# Mutating a Helical Minibinder Against OspD

The starting design is a 65-residue minibinder, two helices joined by a loop, set against an OspD family protein from Borreliella. Nothing here is measured: every structure and every effect on binding is a model's prediction.

Target: MEQVSDEIEQVSDEIKQVSDEIKQVSDEIKQVSDEIKQVSDEIKQVSDEIKQVSDEIKQVSDEIKQVSDEIKQAKEAVEIAWKATVKVKDELIDVENAVKEALDKIKTETANNSKLADIEEVAELVLQIAKNVVEIAQEVVALLNT

Starting design: NRRRIRRISRNLRRAPRELRKAVRKLKRSLDDGEDEEVIERLIKVVIVIDRALQFLASVVEAASR

Binder helix 1 lies along a mostly hydrophobic stripe running from target V122 to L143. Helix 2 touches that stripe and a second one, from target A84 to I106. Salt bridges join binder R7 to target E139 and binder K25 to target E121.

Each candidate mutates the incumbent, the best binder so far, and is compared with it.

## 1. L56K

Problem: Does L56K enhance predicted affinity?

Solution: No, it is greatly diminished. Binder L56, on helix 2, rests against target I136, A137 and V140, while the lysine candidate finds no reliable pose. Burying a charge among these nonpolar residues is probably too costly.

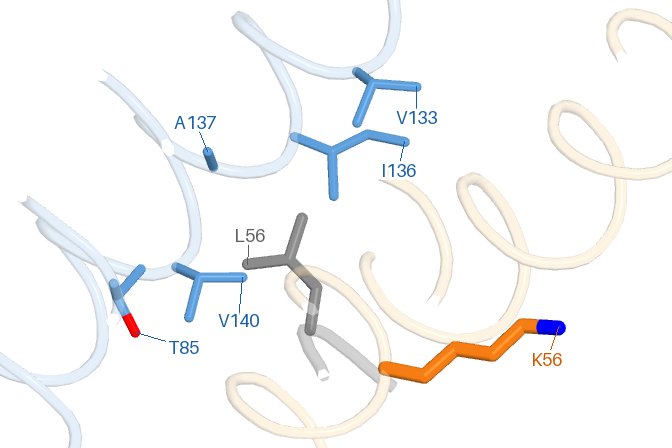
L56K on the incumbent's pose near target I136, A137 and V140, with the old side chain gray, the new one orange and target residues blue. The close-ups each come from a single predicted structure, whose polar contacts are dashed; only those that persist from model to model count as bonds in the text.

## 2. R7N

Problem: Does R7N help or harm predicted binding?

Solution: Neither, really. Helix 1 loses its R7 salt bridge to target E139, which asparagine only grazes, and the pose shifts. That bridge appears dispensable.

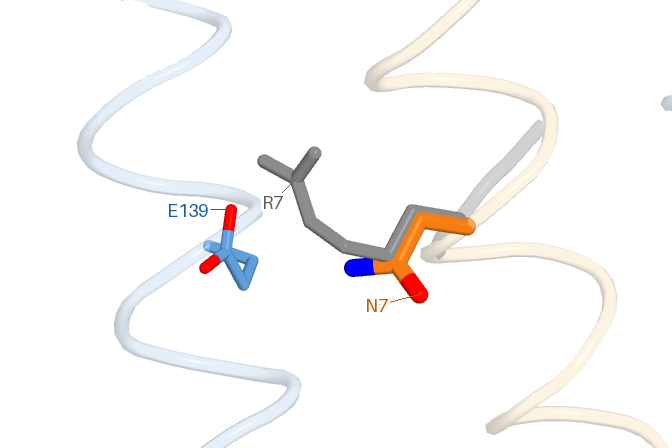
R7N beside target E139.

## 3. N11K

Problem: Is the binder predicted to become less sticky with N11K?

Solution: No, about equally sticky. Lysine keeps this helix 1 position's contact with target I136 and adds salt bridges to E135 and E139. Their benefit may be offset by the cost of shedding water.

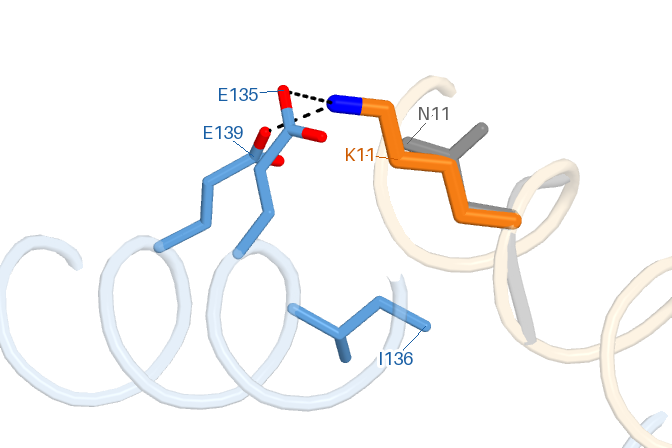
N11K with target E135, I136 and E139.

## 4. R4K/L56A

Problem: How is modelled binding affected by R4K/L56A?

Solution: Very negatively. The incumbent's R4 touches target L143 and its L56 covers I136, A137 and V140, but this candidate has no dependable pose. Shrinking leucine plausibly leaves a cavity, though R4K could contribute too.

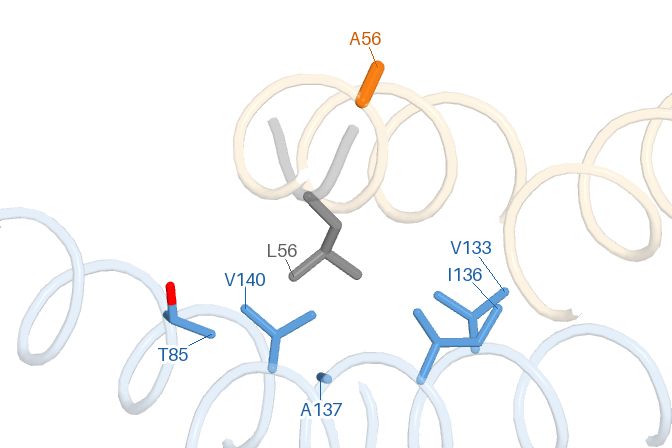
L56A on the incumbent's pose near target I136, A137 and V140.

## 5. V38Y

Problem: Does V38Y improve computed affinity?

Solution: Yes, it does. On helix 2, valine contacts only target I106. Tyrosine also reaches K105, E109 and I119, and hydrogen-bonds to E109. A broad ring with a polar tip seems suited to this mix of greasy and charged neighbours. The pose adjusts, bringing binder V48 and R51 against target I50. V38Y joins the incumbent.

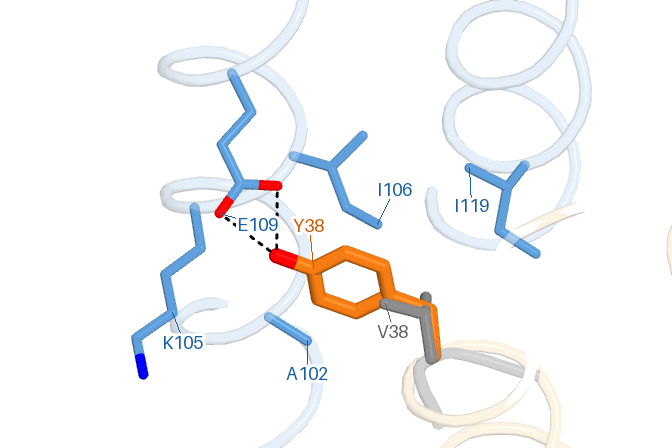
V38Y among target K105, I106, E109 and I119.

## 6. L26F

Problem: Is L26F expected to help or harm binding?

Solution: It harms it badly. Phenylalanine keeps leucine's contact with target V122 and adds V126, but the binder moves: R4 leaves target L143, and K21 and K25 leave target L125. The ring may be too bulky for helix 1 to lie flat.

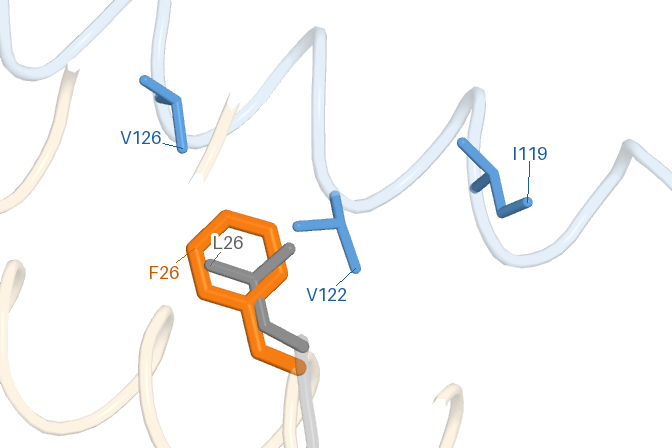
L26F near target I119, V122 and V126.

## 7. S58T

Problem: Does S58T make the modelled binder less sticky?

Solution: No, it is about as sticky. On helix 2, serine merely brushes target I57 and threonine has no lasting contact. Binder V60 gains a contact with target V140, to little effect.

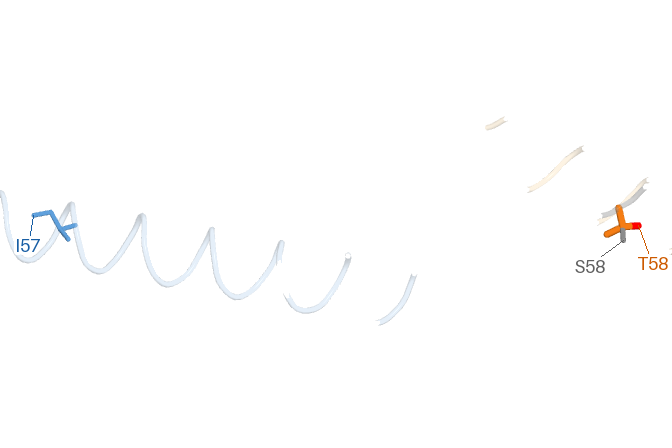
S58T near target I57.

## 8. R24S

Problem: How does R24S affect predicted binding?

Solution: It doesn't, really. Neither side chain at this helix 1 position engages the target consistently. The pose shifts and helix 2 loses contacts with target I50 and I57, suggesting these matter little.

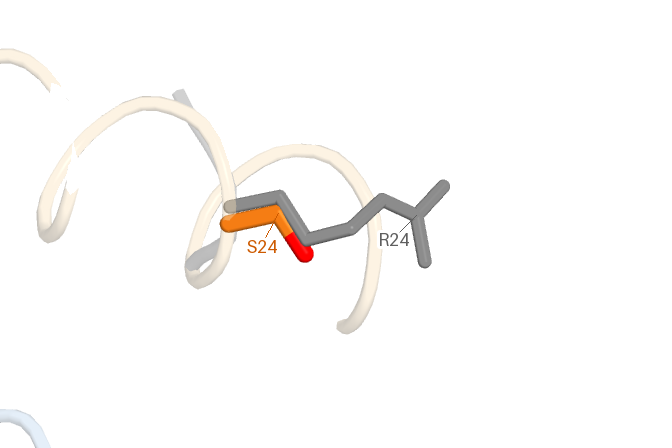
R24S, with no target residue close enough to draw.

## 9. A22R

Problem: Does the A22R candidate show enhanced affinity in the model?

Solution: No, it is sharply diminished. Alanine on helix 1 sits against target L125, and with arginine no credible pose emerges. This spot likely has no room for a long, charged side chain.

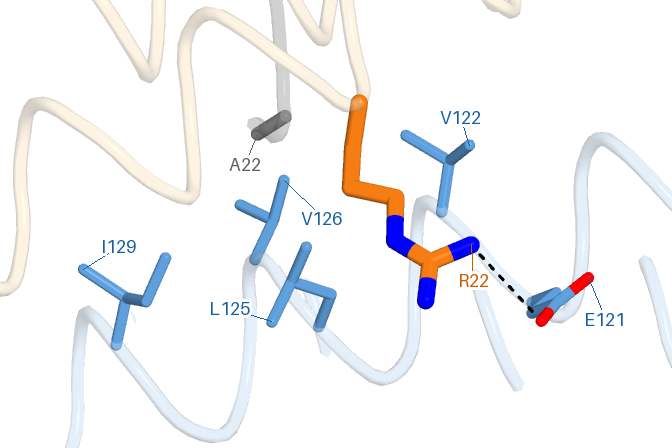
A22R near target V122, L125, V126 and I129.

## 10. V23F/L56I

Problem: Does V23F/L56I help or harm computed binding?

Solution: It harms it. Binder position 23 has no stable target contact before or after. At 56, isoleucine keeps target A137 but loses I136 and V140. Branching nearer the backbone may fit less well, although V23F could also disturb the binder's own packing.

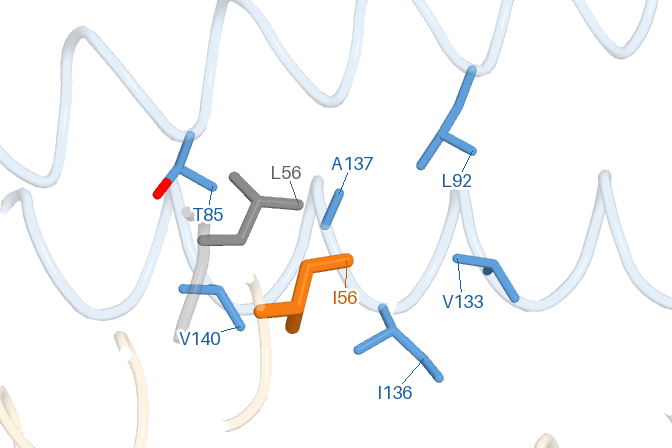
L56I near target I136, A137 and V140.

## 11. S29M/E34R

Problem: Is S29M/E34R predicted to make the binder less sticky?

Solution: No, it becomes stickier. Late in helix 1, methionine settles onto target D118, I119 and V122, which serine only skims. In the loop, glutamate sits near the similarly charged target D118; arginine forms a salt bridge with it instead, and the backbone hydrogen bond moves from target I119 to K115. Binder E36 also gains contacts with target L116 and I119. Fuller packing and matched charge could both help, and this candidate cannot separate them. Both mutations carry forward.

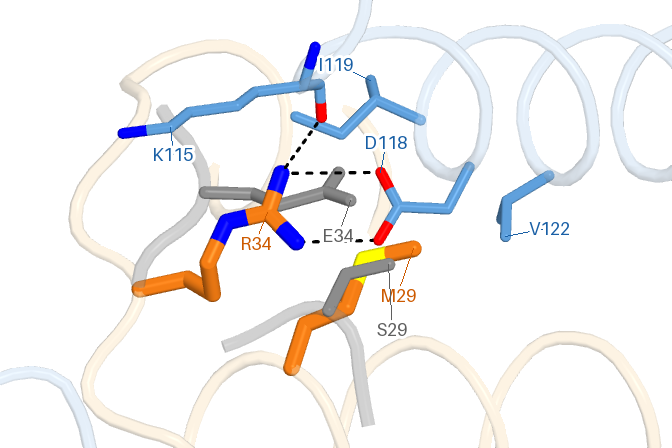
S29M/E34R with target K115, D118, I119 and V122.

## 12. F55I

Problem: How is expected binding affected by F55I?

Solution: Hardly at all. Phenylalanine on helix 2 touches target I64, A84, T85 and V88, while isoleucine keeps only V88. Contacts gained in the shifted pose, such as binder V48 with target V95, may compensate.

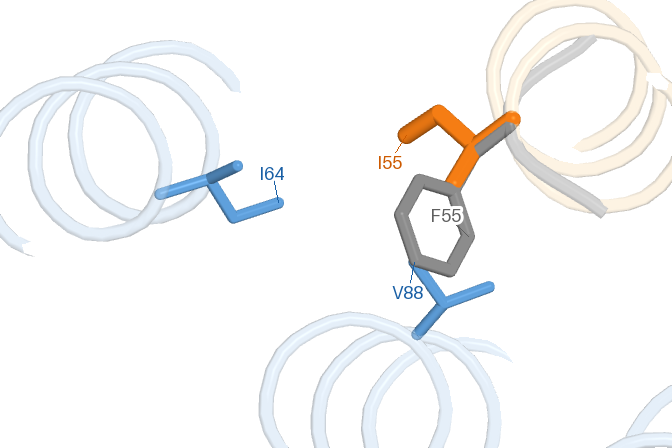
F55I near target I64 and V88.

## 13. D50N

Problem: Does D50N raise predicted affinity?

Solution: No, it is comparable. Aspartate on helix 2 lightly touches target S19 and I22, and neutral asparagine leans on I22. Charge seems unimportant here.

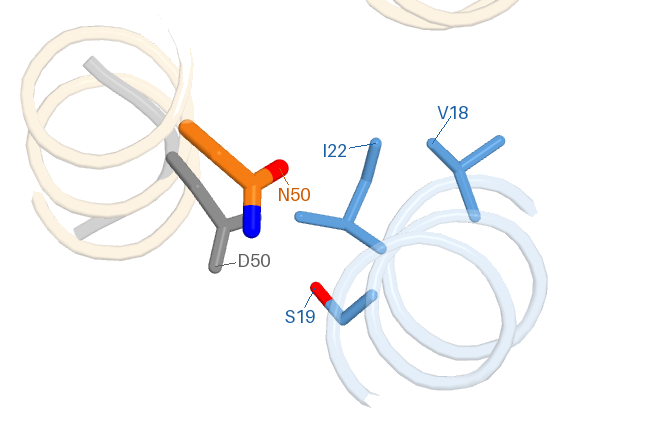
D50N near target V18, S19 and I22.

## 14. K21R

Problem: Does K21R help or harm binding in the model?

Solution: Neither to speak of. Arginine on helix 1 lies against target L125, which lysine scarcely reaches. The swap preserves charge, and the extra contact apparently adds little.

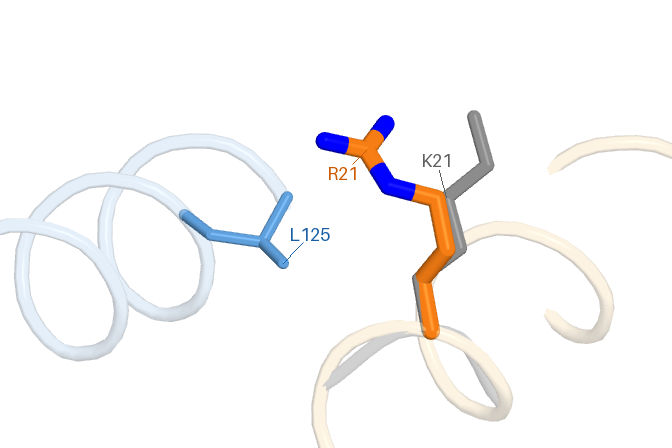
K21R beside target L125.

## 15. D35W

Problem: Does D35W reduce predicted stickiness?

Solution: Yes, greatly. In the binder's loop, aspartate touches target I36, whereas tryptophan contacts target N113, L116 and I119. The pose shifts, and binder R34 loses both its salt bridge to target D118 and its hydrogen bond to K115. The large ring probably pushes the loop out of place.

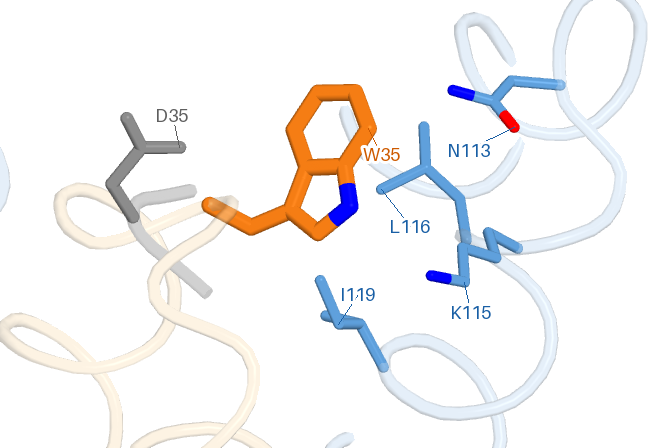
D35W among target N113, K115, L116 and I119.

## 16. V45L

Problem: How does computed binding respond to V45L?

Solution: Positively. On helix 2, leucine keeps valine's contacts with target V95 and V99 and trades V126 for A98. As the pose adjusts, binder V46 takes up target V126 and binder V48 meets V95. The longer side chain likely fills this hydrophobic patch better, and sits more comfortably in a helix. V45L joins the incumbent.

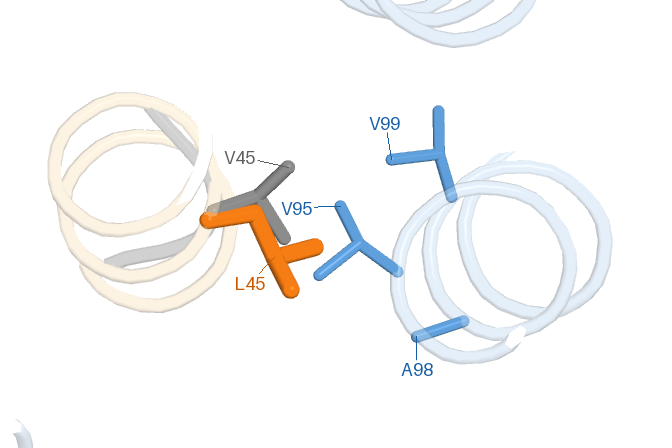
V45L against target V95, A98 and V99.

## 17. E36Q

Problem: Does E36Q enhance modelled affinity?

Solution: No, it is diminished. The loop's glutamate lies against target L116 and I119, while glutamine holds no consistent contact, and binder I39 also leaves target I119. The contacts don't explain why removing the charge has this effect.

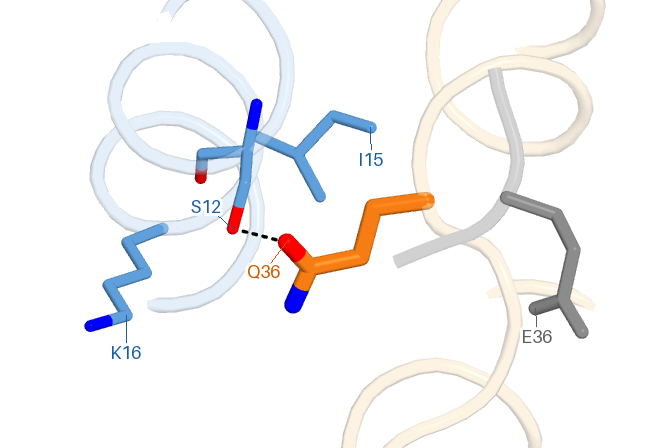
E36Q with target S12, I15 and K16.

## What the target wants

The best design carries S29M/E34R/V38Y/V45L. It has a confidently modelled interface and is predicted to bind far better than the starting design.

Final design: NRRRIRRISRNLRRAPRELRKAVRKLKRMLDDGRDEEYIERLIKLVIVIDRALQFLASVVEAASR

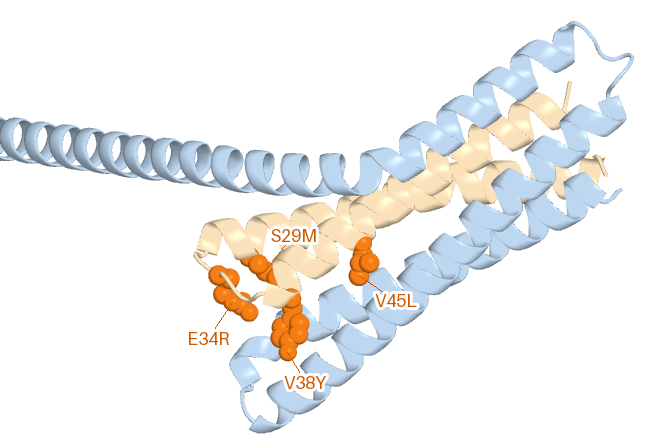
The final complex, with the target pale blue, the binder pale orange and the mutated side chains as orange spheres.

The predictions favor a well-fitted hydrophobic core. On helix 1, binder I8, L12, L19, A22 and L26 follow the target stripe from L143 to V122. On helix 2, binder L42, L45, I49, L53 and L56 cover target residues including V95, V99, A123, V133 and V140. Among the side chains tried, the model prefers small alanine at 22 and leucine at 26, 45 and 56.

Around the loop, it favors tyrosine at binder 38 to reach target E109, methionine at 29 together with arginine at 34 beside target D118, and the original acidic residues at 35 and 36. Binder positions 7, 11, 21, 24, 50, 55 and 58 tolerate the substitutions tried.

The predictions argue against long, charged side chains at 22 or 56 and bulky rings at 26 or 35. Those rings gain local contacts, yet the binder loses its grip elsewhere and fares much worse.